# Substitutions in a nanobody directed at a HEAT repeat protein

The target was a HEAT repeat domain-containing protein from a marine sediment metagenome, and the binder was a 112-residue nanobody. All structures and binding outcomes here were predictions, with no experimental measurement behind them.

Target sequence: MAENKDVEGLIGVLIHNKNKHIVKRAIFALGEIKDKKAVEPLIEVGLKSGLITIRSAAIRALGDIGSNEAVKPLTMLMNDEKEKLNVREEISEVLGKIASEEVVTSLIAALG

Starting nanobody: EVQLVESGGGLVQAGGSLRLSCVASGITVKDHALAWYRQPPGNERDWVATIWSGHLDYADSVKGRFTVSRDNAKNTLYLQMNSLEPEDTATYYCWDPNEQIWGQGTLVTVSS

Modelled complex:
Amino acid sequence: MAENKDVEGLIGVLIHNKNKHIVKRAIFALGEIKDKKAVEPLIEVGLKSGLITIRSAAIRALGDIGSNEAVKPLTMLMNDEKEKLNVREEISEVLGKIASEEVVTSLIAALG
Amino acid sequence: EVQLVESGGGLVQAGGSLRLSCVASGITVKDHALAWYRQPPGNERDWVATIWSGHLDYADSVKGRFTVSRDNAKNTLYLQMNSLEPEDTATYYCWDPNEQIWGQGTLVTVSS
């Protein structure tokens, strides 16, 4: 069971650490812990990474956490023509994983 | 291509102040997490401060003395350093954790 300190430390790694491999492992761990405190850092830092491996890890972690707060940022990235096709497909799968009655309406509007 | 260019370093007496600048190109400062690191002579780079989204994080050793800010119109990150101490002597680097890109650094020397 994750403690508050463990989550905050992993968020610090995601935001501050200069080693991309350590950052990726921290993202994976945050997805396993499923603490919603990680959602904003994953969106604002992970999803905005120029490194495809970090973006993909963040997308997966957001899906594992399952917070509705990720729906709009993920939908925007899914619709970004500059984003790689395989990443956009991964986002679609993750949005399905997050899906709820409220989320279905947002997905229809984004895909519309 | 992403580039970060630091400036504003120099020689300052203990108790003095300096403002460092990090001018970015190839990214938008507003949309990215950006960090300041410093490398004391003969040592590894240590984290100083990070701005990400609406958050400001500082290392304990500089909290209350250093302030990070950004000017979105000039695409520039600033580090205002007050109450400088000899242990603040280092080369200061701007770091983009999203792109994994370092600036070339600017030397700050704080004399007794």
């Amino acid at each position: 069971m994750a403690e508050n300190k463990d989550v905050e430390g992993l968020i610090g790694v995601l935001i501050h650490n200069k080693n991309k491999h350590i950052v990726k492992r921290a993202i994976f761990a945050l997805g396993e812990i499923k603490d919603k405190k990680a959602v904003e850092p994953l969106i604002e830092v992970g999803l905005k990474s120029g490194l495809i491996t970090i973006r993909s890890a963040a997308i997966r972690a957001l899906g594992d956490i399952g917070s509705n707060e990720a729906v709009k940022p993920l939908t925007m990235l899914m619709n970004d023509e500059k984003e790689k096709l395989n990443v956009r497909e991964e986002i679609s799968e993750v949005l399905g994983k997050i899906a709820s009655e409220e989320v279905v309406t947002s997905l229809i509007a984004a895909l519309g | 291509e992403v580039q970060l260019v630091e400036s504003g370093g120099g020689l300052v007496q203990a108790g003095g102040s300096l403002r460092l600048s990090c001018v970015a190109s190839g990214i938008t400062v507003k949309d990215h997490a950006l960090a300041w690191y410093r490398q004391p002579p003969g040592n590894e780079r240590d984290w100083v401060a990070t701005i990400w989204s609406g958050h400001l994080d500082y290392a304990d050793s500089v909290k209350g003395r250093f302030t990070v800010s950004r000017d979105n119109a000039k695409n520039t990150l600033y580090l205002q350093m007050n109450s400088l101490e000899p242990e603040d002597t280092a080369t200061y680097y701007c770091w983009d954790p999203n792109e994994q890109i370092w600036g070339q650094g600017t030397l700050v020397t704080v004399s007794s």

Residues are numbered sequentially along each chain, without an antibody numbering scheme. The starting design met the target through its framework and two of its variable loops, CDR2 and CDR3. In CDR2, Thr50 lay against target Ile15, and Trp52 spanned target Ile15, Glu40, Pro41 and Val45. Binder Ser53 and His55 both hydrogen-bonded to target Glu40.

In CDR3, Asn98 rested on target Lys48 and made a backbone-to-backbone hydrogen bond with target Gly50, while Gln100 touched target Leu51. Binder Trp95 and framework Trp102 both met target Lys18. Framework Trp47 leaned on target His16, whose backbone hydrogen-bonded to framework Tyr37. Each new design was made from the best so far, called the working design.

1. Versus the starting design, the S53V variant was predicted to be the weaker binder. Binder Ser53 had hydrogen-bonded to target Glu40 and rested against Glu44. Valine has no hydroxyl to offer a carboxylate, which may have mattered in this sequence background, but the variant could not be placed reliably on the target. The starting design was kept.

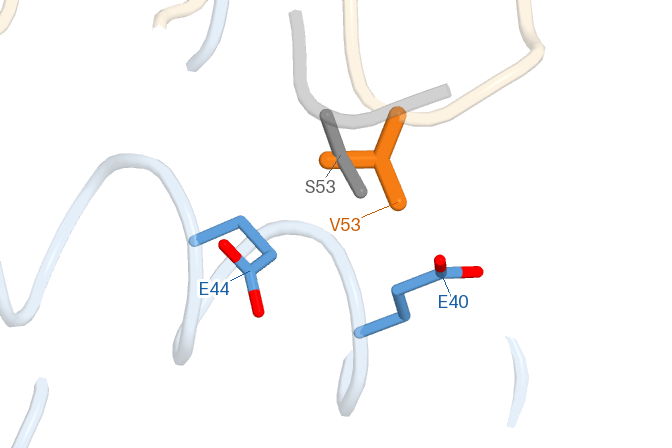
S53V beside target Glu40 and Glu44, with the old side chain in gray, the new one in orange and target residues in blue. Only one of the repeated predictions is pictured each time, with dashes for its possible hydrogen bonds; only those that persist from model to model count as bonds in the text.

2. Once W52F/S53P/N98T was in the sequence, predicted affinity was lower. These substitutions shrank the ring covering target Ile15 and Pro41, removed the hydroxyl bonded to target Glu40, and put a branched side chain beside target Lys48. No dependable binding geometry emerged, and the loss could not be assigned to any one change. None was carried forward.

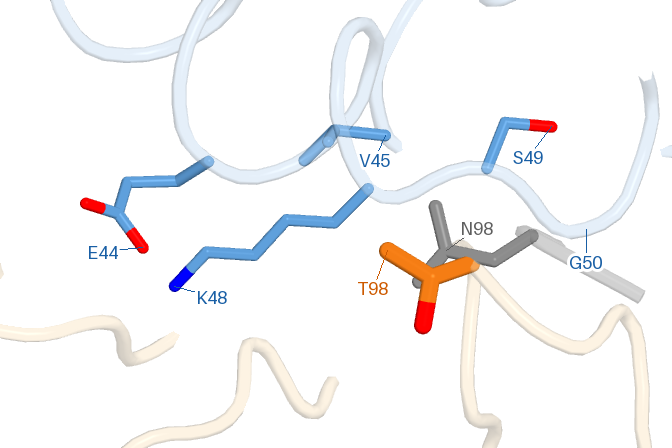
N98T near target Glu44, Val45, Lys48 and Gly50.

3. Taken as a set, S53T/W95L/N98E appeared to disfavor binding in the model. Threonine retained a hydroxyl, leucine replaced the aromatic face against target Lys18, and glutamate brought a negative charge near target Lys48. Opposite charges can pair, but the modelled complex was too uncertain to show a salt bridge or any other contact. The starting design stayed.

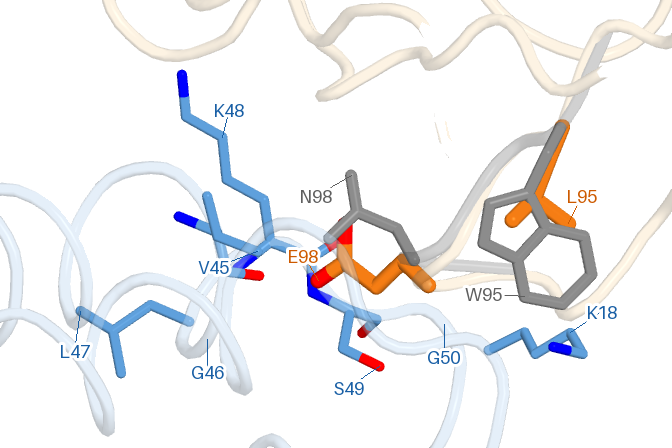
N98E and W95L laid onto the earlier design's pose, near target Lys18, Val45 and Lys48.

4. When Q100W was introduced, the prediction was tighter binding. In CDR3, Gln100 had reached only target Leu51. Tryptophan kept that contact, extended across target Lys18, Asn19, Lys20 and Val23, and hydrogen-bonded to Ser49. Its indole offers both a broad nonpolar face and an NH donor, which probably suited this mixture of aliphatic and polar groups. This became the working design.

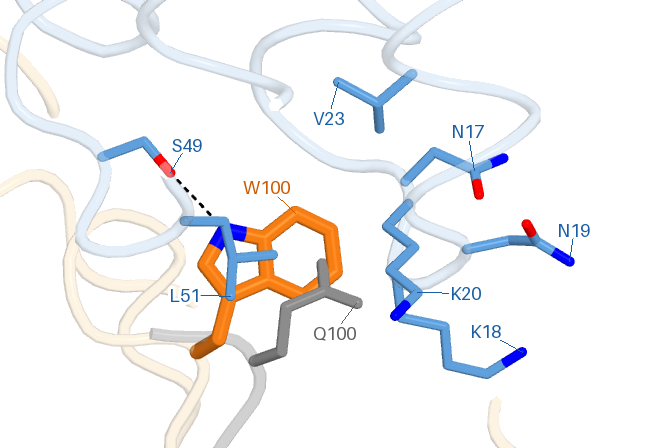
Q100W among target Lys18, Asn19, Lys20, Val23, Ser49 and Leu51.

5. Next to the working design, the N98M variant was predicted to bind the target far better. Methionine gave up the hydrogen bond that binder Asn98 had by then made to the backbone of target Glu44. It kept the contact with target Lys48 and the backbone bond to Gly50, and it also reached Val45. Elsewhere, binder Pro97 settled against target Ile15. Covering nonpolar surface apparently outweighed the lost polar bond, and N98M was carried forward.

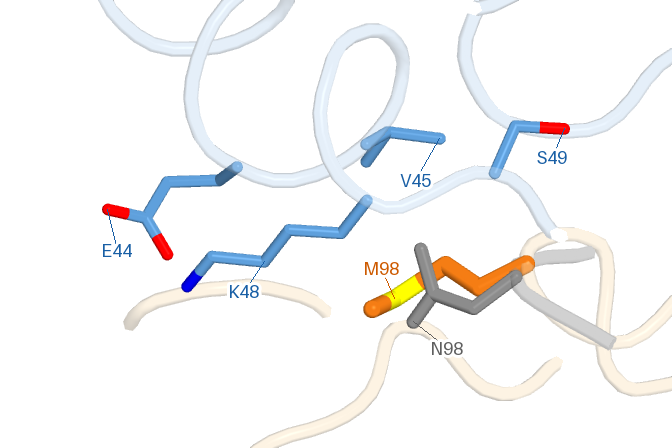
N98M beside target Glu44, Val45, Lys48 and Ser49.

6. Versus the working design, the W95M variant was computed to be much the weaker binder. Trp95 in CDR3 had lain against target Lys18, whereas methionine found no lasting contact. Binder Tyr37 also lost its packing and hydrogen bond with that lysine, and Pro97 left target Ile15. New backbone hydrogen bonds from binder Arg45 to target Lys18 and from binder Met98 to target Ser49 did not compensate. The rigid ring probably helped organize its neighbors, and Trp95 was retained.

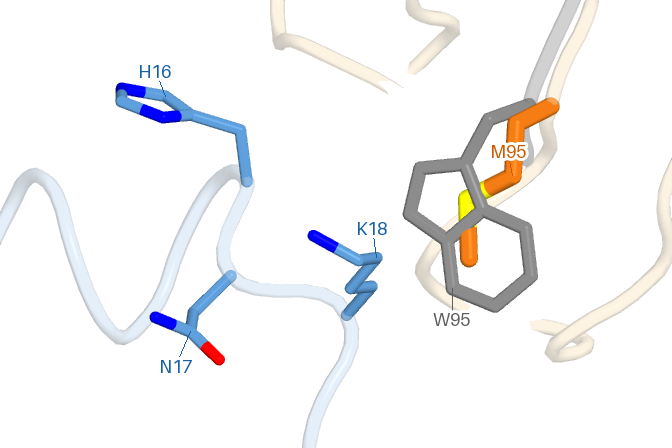
W95M near target His16, Asn17 and Lys18.

7. Once P97N was in the sequence, expected affinity fell. This CDR3 position traded proline's nonpolar contact with target Ile15 for a hydrogen bond to the same residue's backbone, while binder Met98 lost touch with target Val45. An amide must shed water to bond at an interface, so the new bond may not have repaid the lost packing. The substitution was dropped.

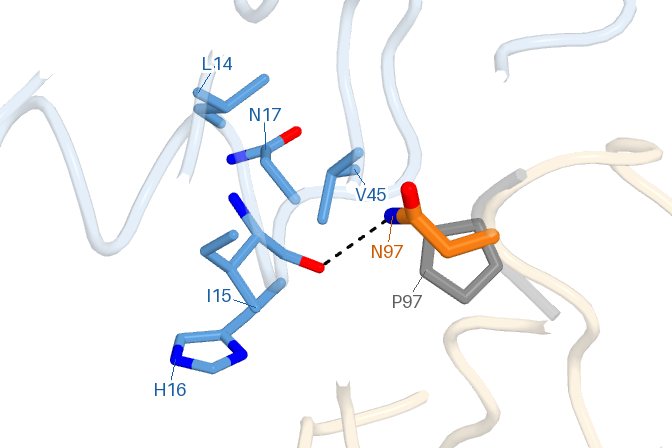
P97N near target Ile15, His16 and Val45.

8. Taken together, T50S/S53P/W100I appeared to disfavor predicted binding strongly. Binder Thr50 had touched target Ile15 and His16, Ser53 had bonded to target Glu40, and Trp100 had covered the target patch around Lys20 and Leu51. The variant had no well-defined placement. Disturbing all these sites at once was a plausible cause, though their shares could not be separated. The working design stood.

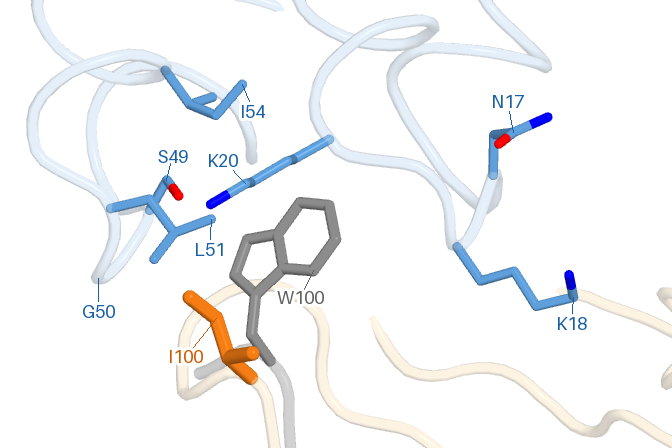
W100I laid onto the earlier design's pose, near target Lys18, Lys20, Ser49 and Leu51.

9. With S53V/G54K/P97A introduced, the model showed tighter binding. Binder Val53 stayed against target Glu44 without serine's bond to Glu40, and binder Lys54, like the glycine before it, made no persistent contact. Binder Ala97 only grazed target Ile15, while Ala33 in CDR1 gained contact with target Val45. The lysine might have complemented the nearby acidic helix from a distance, but the contacts did not explain the gain. S53V alone had fared worse in design 1, so its effect either depended on context or was outweighed here. All three substitutions entered the working design.

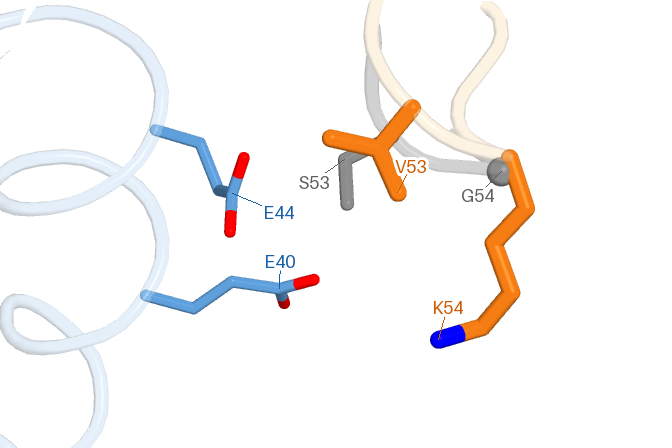
S53V and G54K near target Glu40 and Glu44.

10. Next to the working design, the W52R/H55Y/W100G variant was expected to bind far worse. Arginine put a flexible, charged chain where binder Trp52 had covered target Ile15, Glu40 and Pro41. Tyrosine replaced the histidine bonded to target Glu40, and glycine removed the side chain at binder position 100 altogether. No trustworthy complex was obtained to show which change mattered most, and the set was discarded.

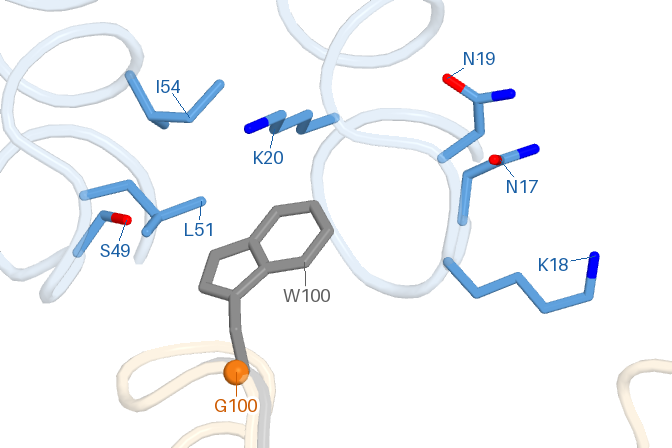
W100G laid onto the earlier design's pose, near target Lys18, Asn19, Lys20 and Leu51.

11. Versus the working design, the W52L variant was modelled as a far weaker binder. Leucine touched target Ile15 and Val45 but no longer reached Glu40 or Pro41. Binder Ala33 and Val53 lost their contacts with target Val45 and Glu44, and binder His55 lost its bond to target Glu40. The indole's size and flat shape seemed to support the surrounding interface in a way that hydrophobicity alone could not. Trp52 stayed.

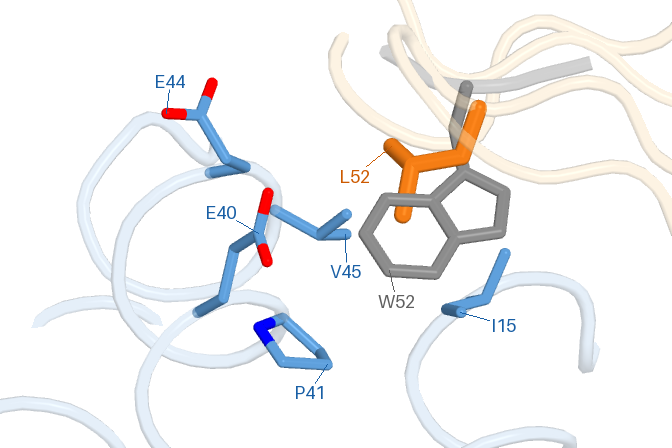
W52L among target Ile15, Glu40, Pro41, Glu44 and Val45.

12. Once D57I was in the sequence, predicted affinity was essentially unchanged. Aspartate and isoleucine each merely brushed target Ile15 from CDR2. With so little contact, even exchanging a charge for a hydrocarbon probably altered little at the interface. The working design kept Asp57.

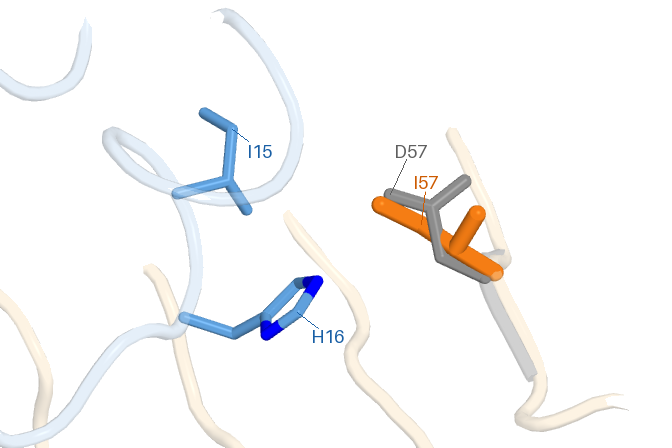
D57I near target Ile15 and His16.

13. Taken on its own, A33F appeared to disfavor modelled binding sharply. The methyl group of binder Ala33 had fitted against target Val45, and with phenylalanine there the nanobody found no convincing position. The space was probably too small for an aromatic ring, although a clash could only be inferred. Alanine was retained.

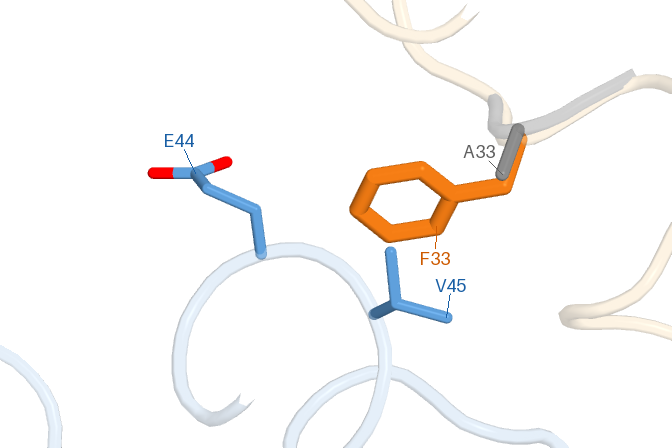
A33F laid onto the earlier design's pose, beside target Glu44 and Val45.

14. When W100M was introduced, predicted binding held about steady. Methionine kept contact with target Lys20 and Leu51 but gave up Lys18, Asn19, Val23 and the bond to Ser49. Backbone hydrogen bonds appeared from binder Arg45 to target Lys18 and from binder Met98 to target Ser49. These bonds, along with methionine's flexible reach, may have offset the smaller footprint. Trp100 remained in the working design.

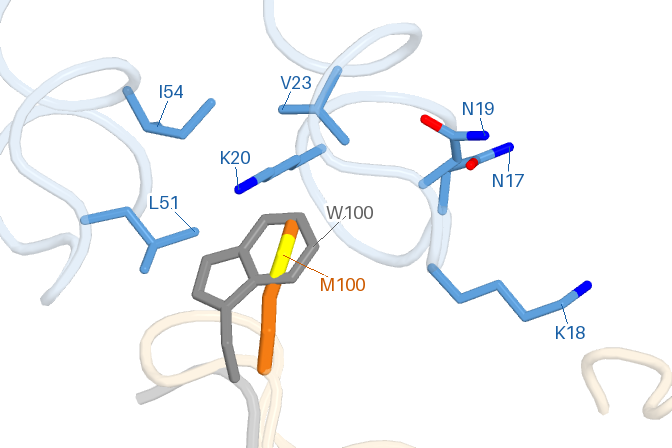
W100M among target Lys18, Asn19, Lys20, Val23 and Leu51.

15. Next to the working design, the T50F/W52S/H55Y variant was computed to bind much worse. These CDR2 substitutions added bulk beside target Ile15 and His16, removed the indole over Pro41, and replaced a hydrogen-bond partner of Glu40. The binding geometry was left unresolved. Design 11 made the loss of binder Trp52 a reasonable suspect, but the other changes could also have contributed. None was kept.

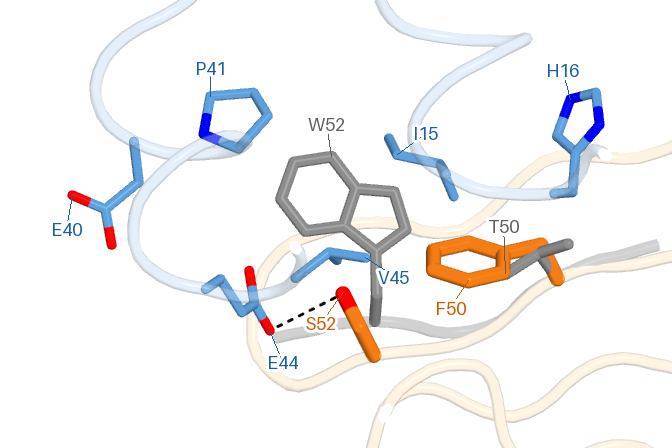
T50F and W52S near target Ile15, His16, Glu40, Pro41 and Val45.

16. Versus the working design, the W100L variant was predicted to be by far the weaker binder. Of the target residues that tryptophan had contacted, leucine kept only Leu51, and nothing was gained elsewhere. Since the similarly sized methionine had been tolerated, leucine's shorter, branched shape probably prevented it from bridging to target Lys20. The substitution was set aside.

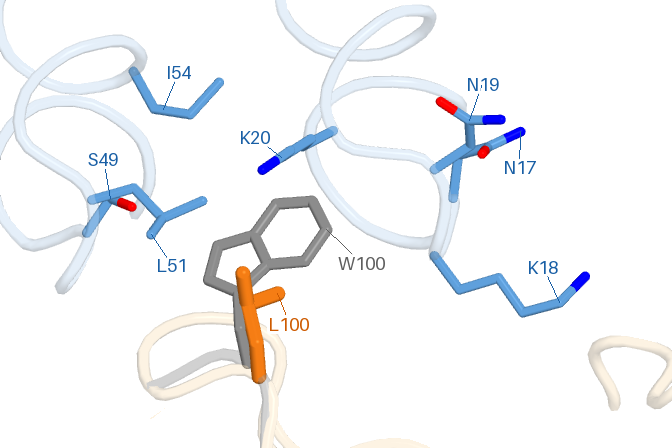
W100L near target Lys18, Lys20, Ser49 and Leu51.

17. Once T50I was in the sequence, computed affinity was lower. Isoleucine touched target Ile15 and His16 just as threonine had, but other contacts shifted. Binder Trp52 gained target Glu44 and Val45, and Trp100 gained target Ile54. Meanwhile binder Ala33 and Val53 came away from target Val45 and Glu44, and His55 lost its bond to target Glu40. The larger side chain may have nudged CDR2 into a less favorable fit, and Thr50 was kept.

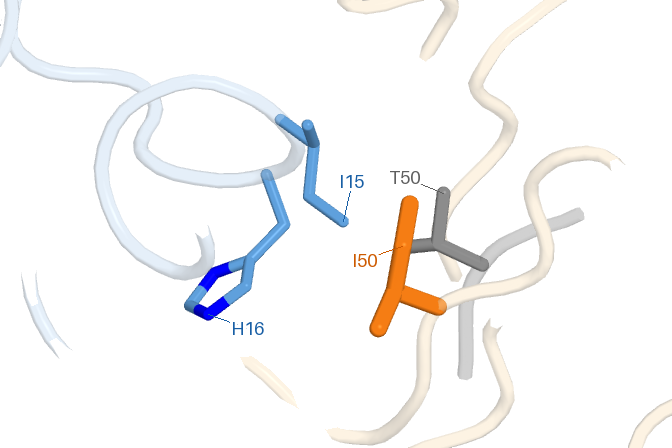
T50I beside target Ile15 and His16.

The best overall was design 9, which carried S53V/G54K/P97A/N98M/Q100W. Its interface was modelled with confidence, and it was predicted to bind far better than the starting design.

Final nanobody: EVQLVESGGGLVQAGGSLRLSCVASGITVKDHALAWYRQPPGNERDWVATIWVKHLDYADSVKGRFTVSRDNAKNTLYLQMNSLEPEDTATYYCWDAMEWIWGQGTLVTVSS

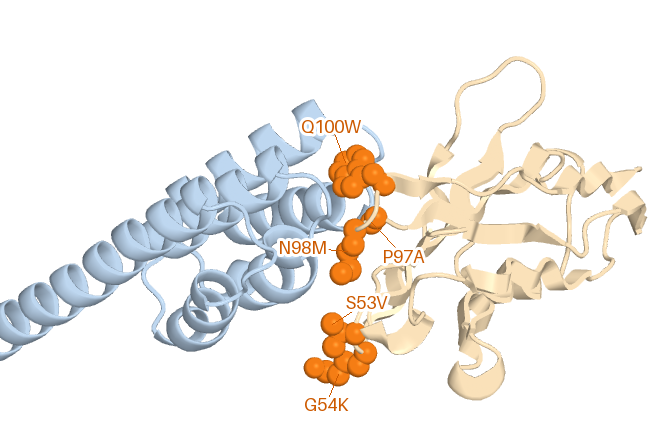
The whole final complex, with the target in pale blue, the binder in pale orange and the side chains that differ from the start as orange spheres.

Against this target, the predictions favored broad aromatic surfaces at binder positions 52 and 95: one tryptophan over target Ile15, Glu40 and Pro41, and another against target Lys18, alongside framework Tyr37, Arg45 and Trp102. In CDR3 they favored methionine at 98, reaching target Val45 and Lys48, and a side chain at 100 long enough to span target Lys20 and Leu51, either tryptophan or methionine. Small residues were preferred at binder positions 33 and 50, in an arrangement that preserved the bond from His55 to target Glu40. Binder Val53, Lys54 and Ala97 were supported only as a group, and the change tried at 57 made little difference.

The predictions argued against replacing binder Trp52 or Trp95 with smaller nonaromatic side chains, adding bulk at 33 or 50, and placing leucine at 100 or asparagine at 97. Extra contacts alone did not ensure better predicted binding, since several substitutions that created them fared worse when established contacts were lost nearby.